Designing an antibody against an Arcobacteraceae phage protein

The target is a phage protein from Arcobacteraceae, and the sequence shown may be just one domain of it. The binder is an antibody Fv, made of a heavy and a light variable domain. Every structure and every outcome below is computed by a model, not measured, so whether any of these designs really binds is unknown.

Target sequence: MKKLFLIDIPNKTRERQIDSIKNDIRKYIKREKSKKLPIGFNSWFFDCKFGQTKEDAKDINFADVMKNVDLAQSENHPSFYLEIVAKAIFREKKLSNDANDDEILED

The site has three main parts. One is the strand from V85 to R91, which offers both side chains and open backbone. Beside it lies a second strand with W44, F45 and D47. The third is the loop from K35 to F41, where two lysines lead into the greasier L37, P38, I39 and F41. Lysines are plentiful here, and E32 is a lone acid near K35.

Starting antibody, heavy then light: VH: QVQLVQSGAEVKKPGASVKVSCKASGYSLTNSAMNWVRQAPGQGLEWMGWIFANLRNTNYAQKVQGRVTMTADTSTSTAYMDLRSLRSDDTAVYYCARLEYFREDDKYHIKDVWGQGTTVTVSS VL: DIVMTQTPLSLSVTPGQPASISCKSSQSLVDSNGDTALYWYLQKPGQPPQLLIYELSNRFSGVPDRFSGSGSGTDFTLKISRVEAEDVGIYYCMQLKNMRMTFGQGTKVEIK

Residues are numbered sequentially along each chain. Each step is compared with the best design so far, which at first is this starting antibody.

Problem: At heavy position 106, in CDR-H3, D becomes P. At light position 96, in CDR-L3, L becomes I. How does the pair fare?

Solution: It scores far below the starting antibody, which stays the best design so far. Heavy D106 forms a salt bridge with target K35, although it also sits near the like-charged E32. Proline has no charge to offer K35, which may be part of the loss. Light L96 only grazes G40. The model places neither new residue confidently, so their contacts cannot be read.

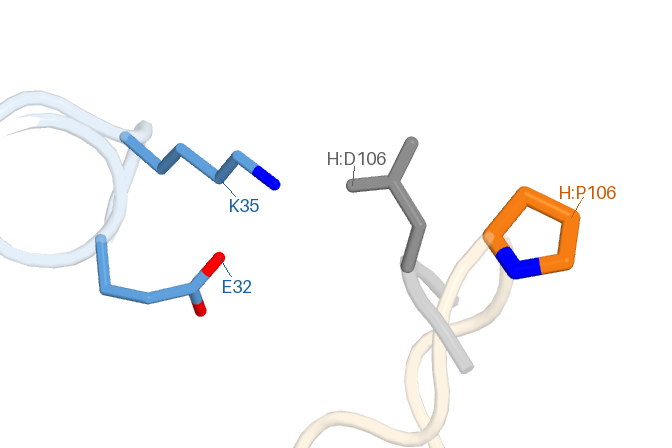
Heavy D106P, with the old side chain in gray, the new one in orange and target residues E32 and K35 in blue. Dashes in these pictures mark polar contacts in a single prediction; only those that persist from model to model count as bonds in the text.

Problem: Next come N to F at heavy position 54, in CDR-H2, and M to G at light position 99, in CDR-L3. What does this do?

Solution: The pair scores above the starting antibody and becomes the best design so far. Heavy N54 has no steady partner on the target, while F54 packs against F45 and N61. Light M99 gives up its packing on G40 and F90, but G99 forms a backbone-to-backbone hydrogen bond with G40. Elsewhere, heavy S32 gains a hydrogen bond to K87, F52 reaches F45 and Y108 reaches P38, while E104 loses its packing on K2. An aromatic ring meeting F45 is a likely help, though the two replacements are not separated.

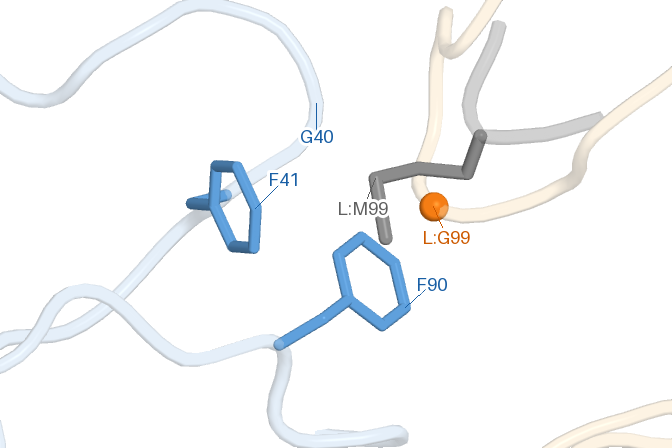
Light M99G beside target residues G40, F41 and F90.

Problem: Two light-chain replacements make the next step: A to L at position 37, in CDR-L1, and L to F at position 96. Does more bulk suit the loop?

Solution: Not in this pair, which scores far below the best design so far and is dropped. Yet the contacts look healthy: L37 keeps I39 and adds G40, and F96 stays on F41 just as L96 does. They do not explain the fall.

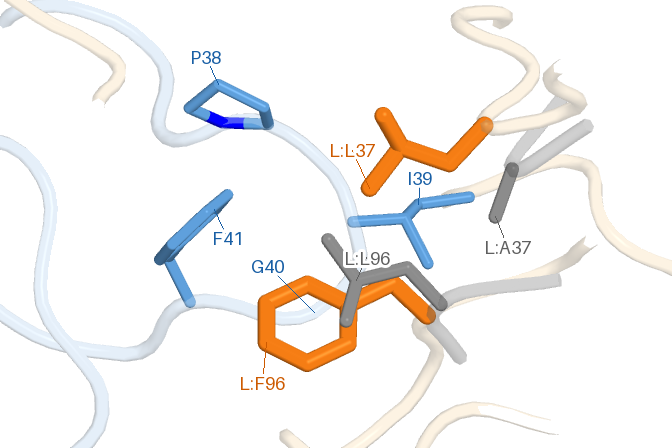
Light L96F and A37L near target residues P38, I39, G40 and F41.

Problem: Now Y becomes Q at heavy position 108, in CDR-H3, and G becomes R at light position 99. Better or worse?

Solution: This step scores below the best design so far, which is kept. Heavy Y108 hydrogen-bonds to the backbone of K36 and packs on P38 and W44; Q108 keeps only P38. Light R99 packs on G40 and F90 but loses the backbone bond to G40. Heavy R103 gains A86, while S32 loses K87, W50 loses F90 and F52 loses F45. Swapping an aromatic side chain for a polar one beside W44 probably hurts, but R99 may share the blame.

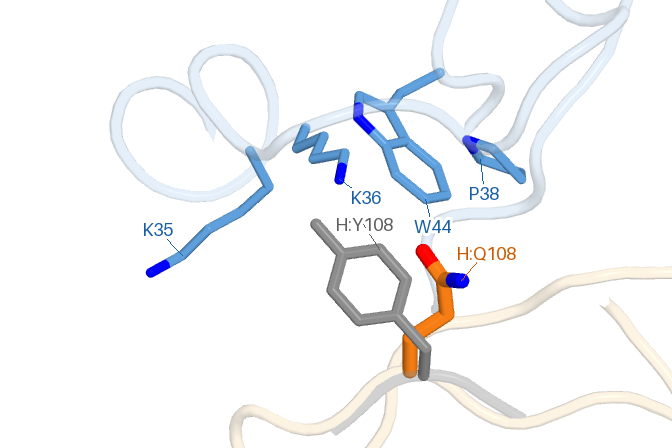
Heavy Y108Q with target residues K35, K36, P38 and W44.

Problem: Heavy position 57, in CDR-H2, goes from N to P, and light position 37 goes from A to Y. What follows?

Solution: The result is far below the best design so far, which stands. Heavy N57 only brushes R91 and E92, and P57 has no steady contact at all. Light Y37 keeps I39 and adds G40, and light E55 now reaches I39. In exchange, light D31 loses I39, N33 loses K36 and G99 loses its backbone bond to G40. The larger side chain at 37 may crowd its neighbors, though P57 could matter too.

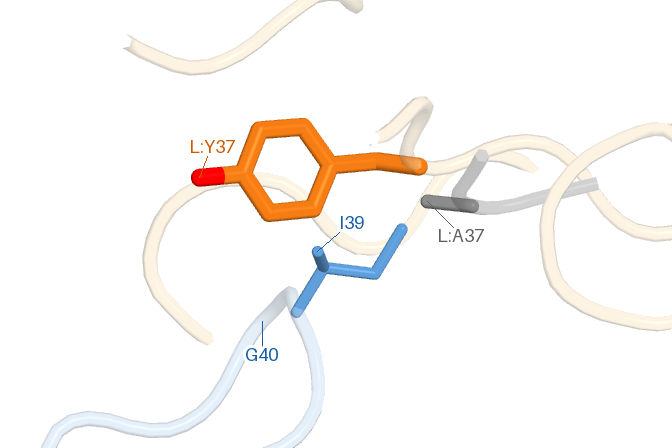
Light A37Y against target residues I39 and G40.

Problem: In the heavy chain, L becomes P at position 55, in CDR-H2, and F becomes Y at position 102, in CDR-H3. Does the design hold up?

Solution: It scores far below, and the best design so far is unchanged. L55 packs on R91, which P55 scarcely meets. Y102 still covers V85 and K87, as F102 does. S32 loses its hydrogen bond to K87, and F54 comes away from F45. Less greasy contact is a plausible reason, but which replacement costs more is unclear.

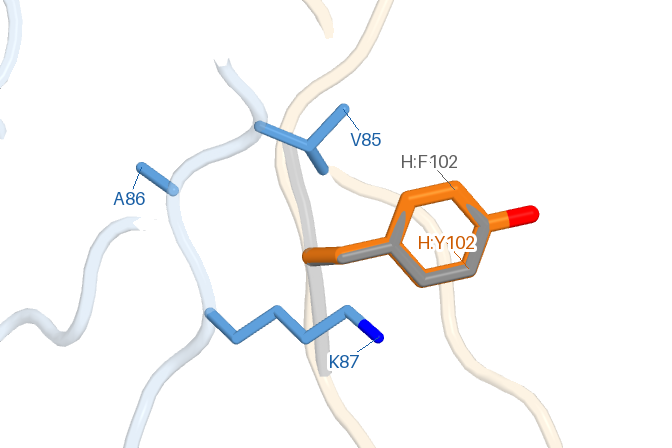
Heavy F102Y over target residues V85, A86 and K87.

Problem: Two charged side chains come next, both heavy: N to R at position 57 and D to E at position 106. Do they find partners?

Solution: Only in part, and the step scores below the best design so far, which is retained. R57 makes slight contact with E92 and K93, little more than N57 manages with R91 and E92. E106 trades the salt bridge with K35 for one with target R31, and stays close to the like-charged E32. S32 loses K87, W50 loses F90 and Y108 loses P38. Those scattered losses may outweigh the new salt bridge.

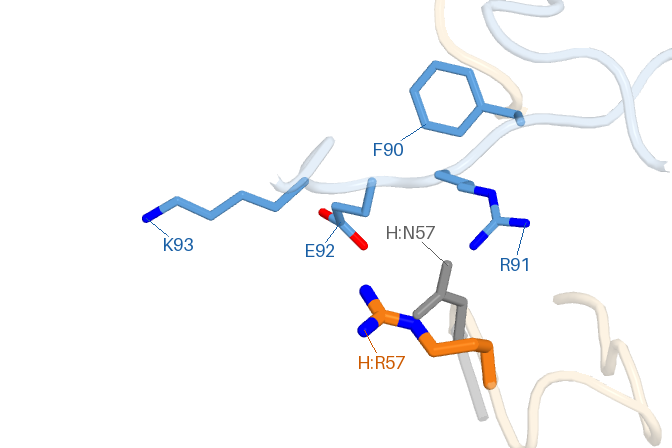
Heavy N57R near target residues F90, R91, E92 and K93.

Problem: F becomes L at heavy position 102, and D becomes N at light position 35, in CDR-L1. How much does this matter?

Solution: A great deal: the pair scores far below the best design so far and is not carried forward. L102 still packs on V85 and K87. N35 keeps I39 but loses the salt bridge with K36, as an uncharged side chain must. Heavy N57 gains a hydrogen bond to the backbone of F90. The lost charge pairing is one likely cause, and the loss of the aromatic ring at 102 may be another.

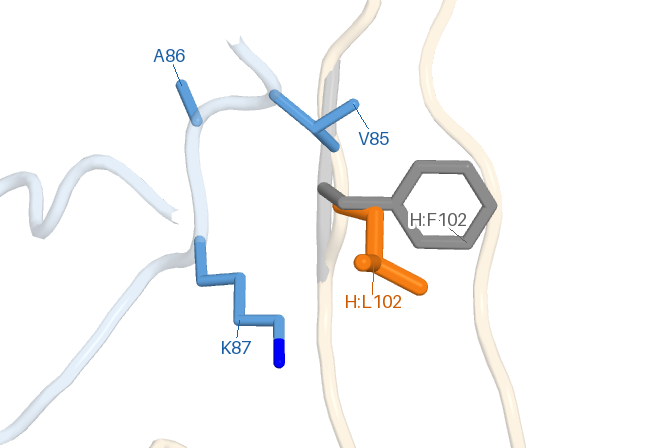
Heavy F102L over target residues V85, A86 and K87.

Problem: A single replacement: L to Y at light position 96. Does an aromatic ring help here?

Solution: It scores about level with the best design so far, which stays in place. Both L96 and Y96 pack on F41, in keeping with the flat result. Heavy S32 loses its hydrogen bond to K87, with no clear cost.

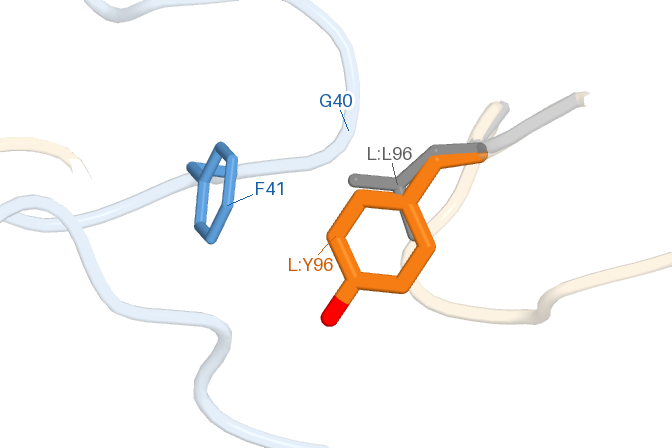
Light L96Y near target residues G40 and F41.

Problem: Another lone replacement, this time Y to E at heavy position 101, in CDR-H3. Can an acid serve there?

Solution: The design scores far below the best design so far, which remains. Y101 packs on P38 and F41, and its backbone hydrogen-bonds to the backbone of A88. E101 is not placed confidently, so its contacts are unknown. A charged side chain is a poor match for greasy P38 and F41, which probably explains the fall.

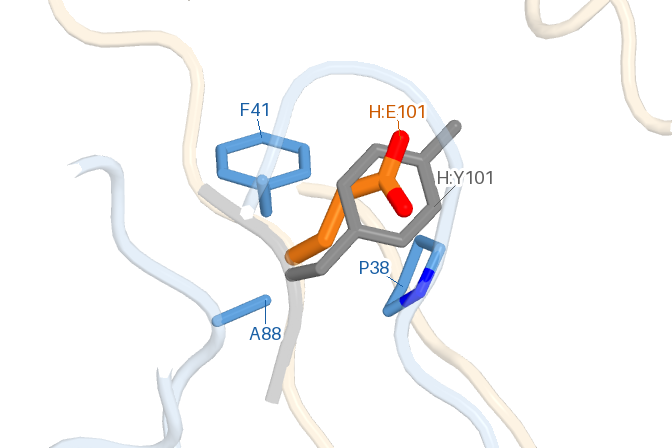
Heavy Y101E with target residues P38, F41 and A88.

Problem: At heavy position 108, Y becomes W, with nothing else altered. What does the larger ring system do?

Solution: It scores above the previous best and becomes the best design so far. W108 keeps the hydrogen bond to the backbone of K36 and the packing on P38 and W44, then adds L37, K87 and A88. R103 also gains A86, while S32 loses its bond to K87 and F102 loses K87. The wider aromatic surface is the likely benefit.

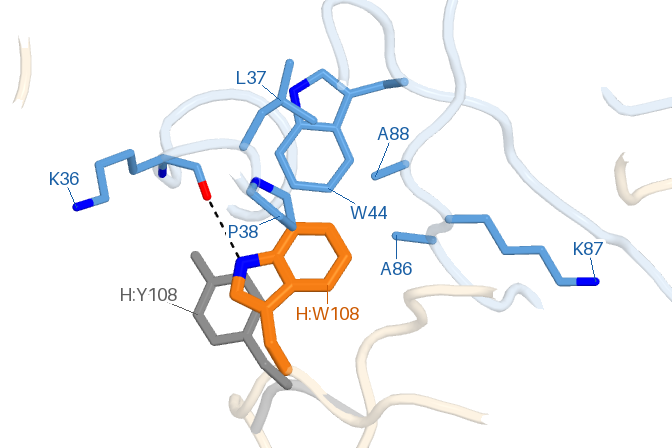
Heavy Y108W among target residues K36, L37, P38, W44, A86, K87 and A88.

Problem: S becomes G at heavy position 32, in CDR-H1, and A becomes P at light position 37. Is either side chain missed?

Solution: The pair scores below the best design so far, which is kept. S32 hardly meets K87, and G32 has no steady contact. P37 packs on I39 just as A37 does. Nearby, however, the backbone of heavy N31 loses its hydrogen bond to K87, and E100 loses packing on the same lysine. The weaker hold on K87 may account for the drop.

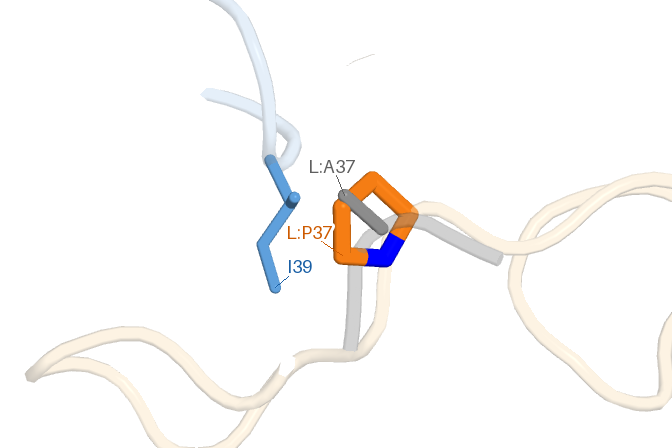
Light A37P against target residue I39.

Problem: Two light-chain replacements now: D to E at position 35 and G to A at position 99. Do such small changes register?

Solution: Hardly. The design scores level with the best design so far, which does not change. E35 keeps the salt bridge with K36 and the packing on I39, and also packs on K36. A99 packs on F90, where G99 makes only faint contact with G40 and F90. The retained negative charge fits the steady result.

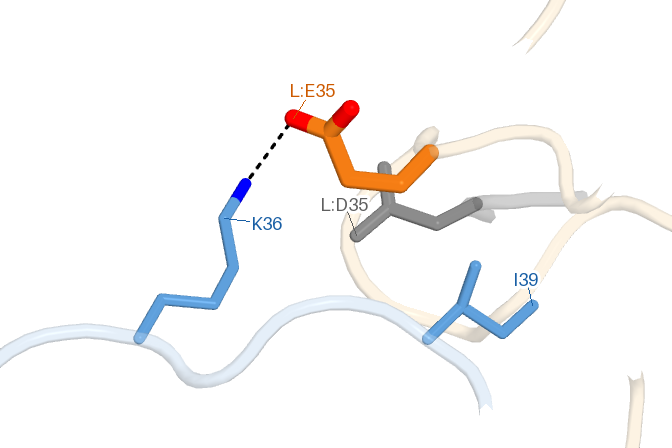
Light D35E beside target residues K36 and I39.

Problem: Light position 98, in CDR-L3, changes from N to D. What is the effect?

Solution: It too scores about level, so the best design so far carries on. N98 packs on F90, and D98 barely does. That contact seems to count for little in the prediction.

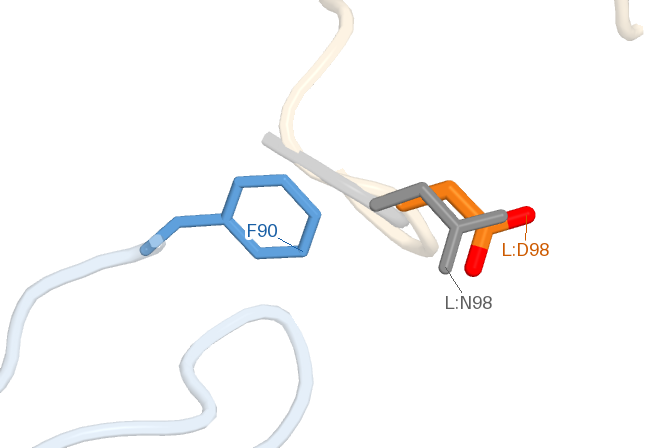
Light N98D near target residue F90.

Problem: Light position 96 is tried with W in place of L. Does the largest aromatic side chain gain anything?

Solution: It scores about the same as the best design so far and is not adopted. W96 keeps F41 and adds G40, while heavy F54 loses N61. The extra contact brings no visible gain.

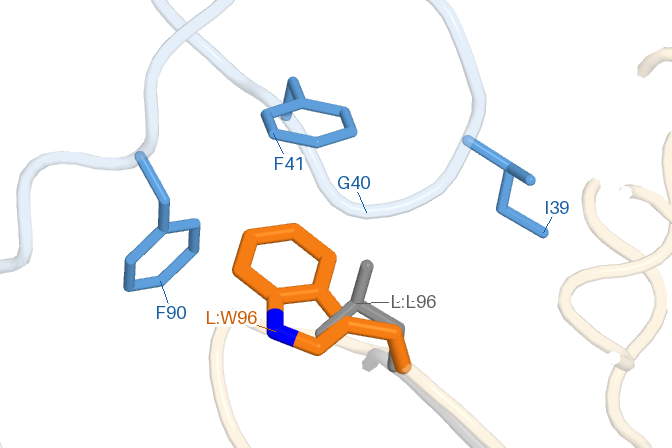
Light L96W near target residues I39, G40, F41 and F90.

Problem: L becomes Y at heavy position 55, and N becomes D at light position 33, in CDR-L1. Where does this leave the design?

Solution: It scores above the previous best and takes its place. L55 packs on R91 alone; Y55 packs on F45, I89, R91 and A99. Light N33 packs on K36, and D33 adds a salt bridge with it. Heavy F54 swaps N61 for N100. Aromatic packing and opposite charges both suit their partners, but the credit cannot be divided.

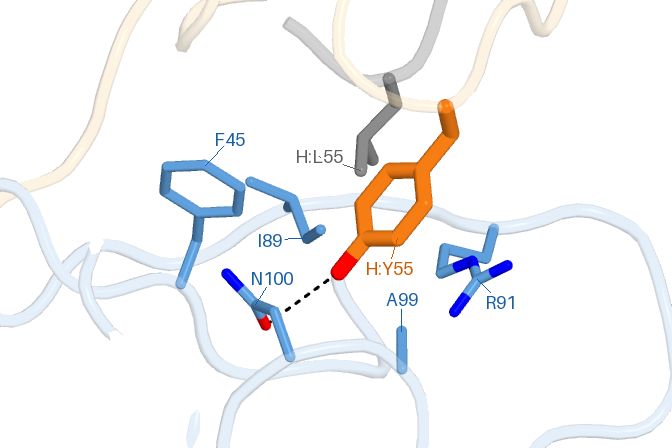
Heavy L55Y with target residues F45, I89, R91, A99 and N100.

That last design is the overall best, and it scores far above the starting antibody in the prediction. It carries heavy N54F, L55Y and Y108W, and light N33D and M99G.

Final antibody, heavy then light: VH: QVQLVQSGAEVKKPGASVKVSCKASGYSLTNSAMNWVRQAPGQGLEWMGWIFAFYRNTNYAQKVQGRVTMTADTSTSTAYMDLRSLRSDDTAVYYCARLEYFREDDKWHIKDVWGQGTTVTVSS VL: DIVMTQTPLSLSVTPGQPASISCKSSQSLVDSDGDTALYWYLQKPGQPPQLLIYELSNRFSGVPDRFSGSGSGTDFTLKISRVEAEDVGIYYCMQLKNGRMTFGQGTKVEIK

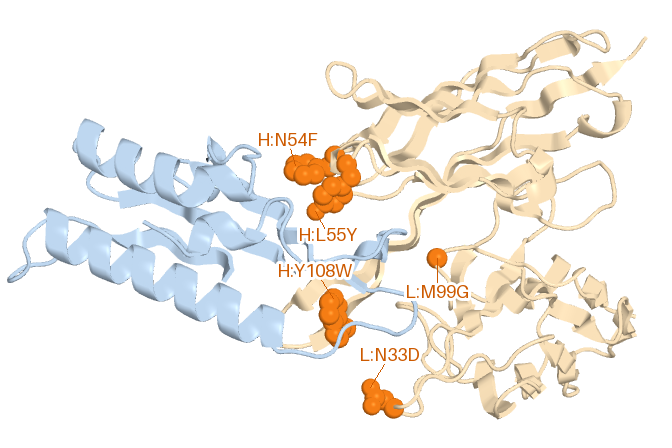
The whole final complex, with the target pale blue, the binder pale orange and the side chains that differ from the start as orange spheres.

What does this target want from a binder? The predictions favor aromatic side chains in the heavy chain. At 108, W is better than Y, and Q falls in a pair. At 101, Y suits P38 and F41, and E alone is very costly. At 102, F is the safest choice, since Y and L appear only in pairs that fall far. At 54 and 55, F and Y cover F45 and its neighbors, though each arrives with a partner replacement; P at 55 belongs to a losing pair.

The lysines favor acids. Light 33 and 35 do well with a negative charge facing K36: D or E serves at 35, while N there is part of a large loss. Heavy D106 pairs with K35, and both P and E at that position sit in losing pairs. Heavy E100 and E104 pair with K87 and K2, and heavy R103 answers E32, but these three are never varied.

Some positions reward restraint. Light 37 is best left as A, since L, Y and P all appear in losing pairs. Light 96 tolerates L, Y or W, and light 98 accepts N or D. At light 99, G or A is preferable to R, which is tried only in a losing pair. Above all, avoid putting charge where the target is greasy, or removing it where a lysine waits.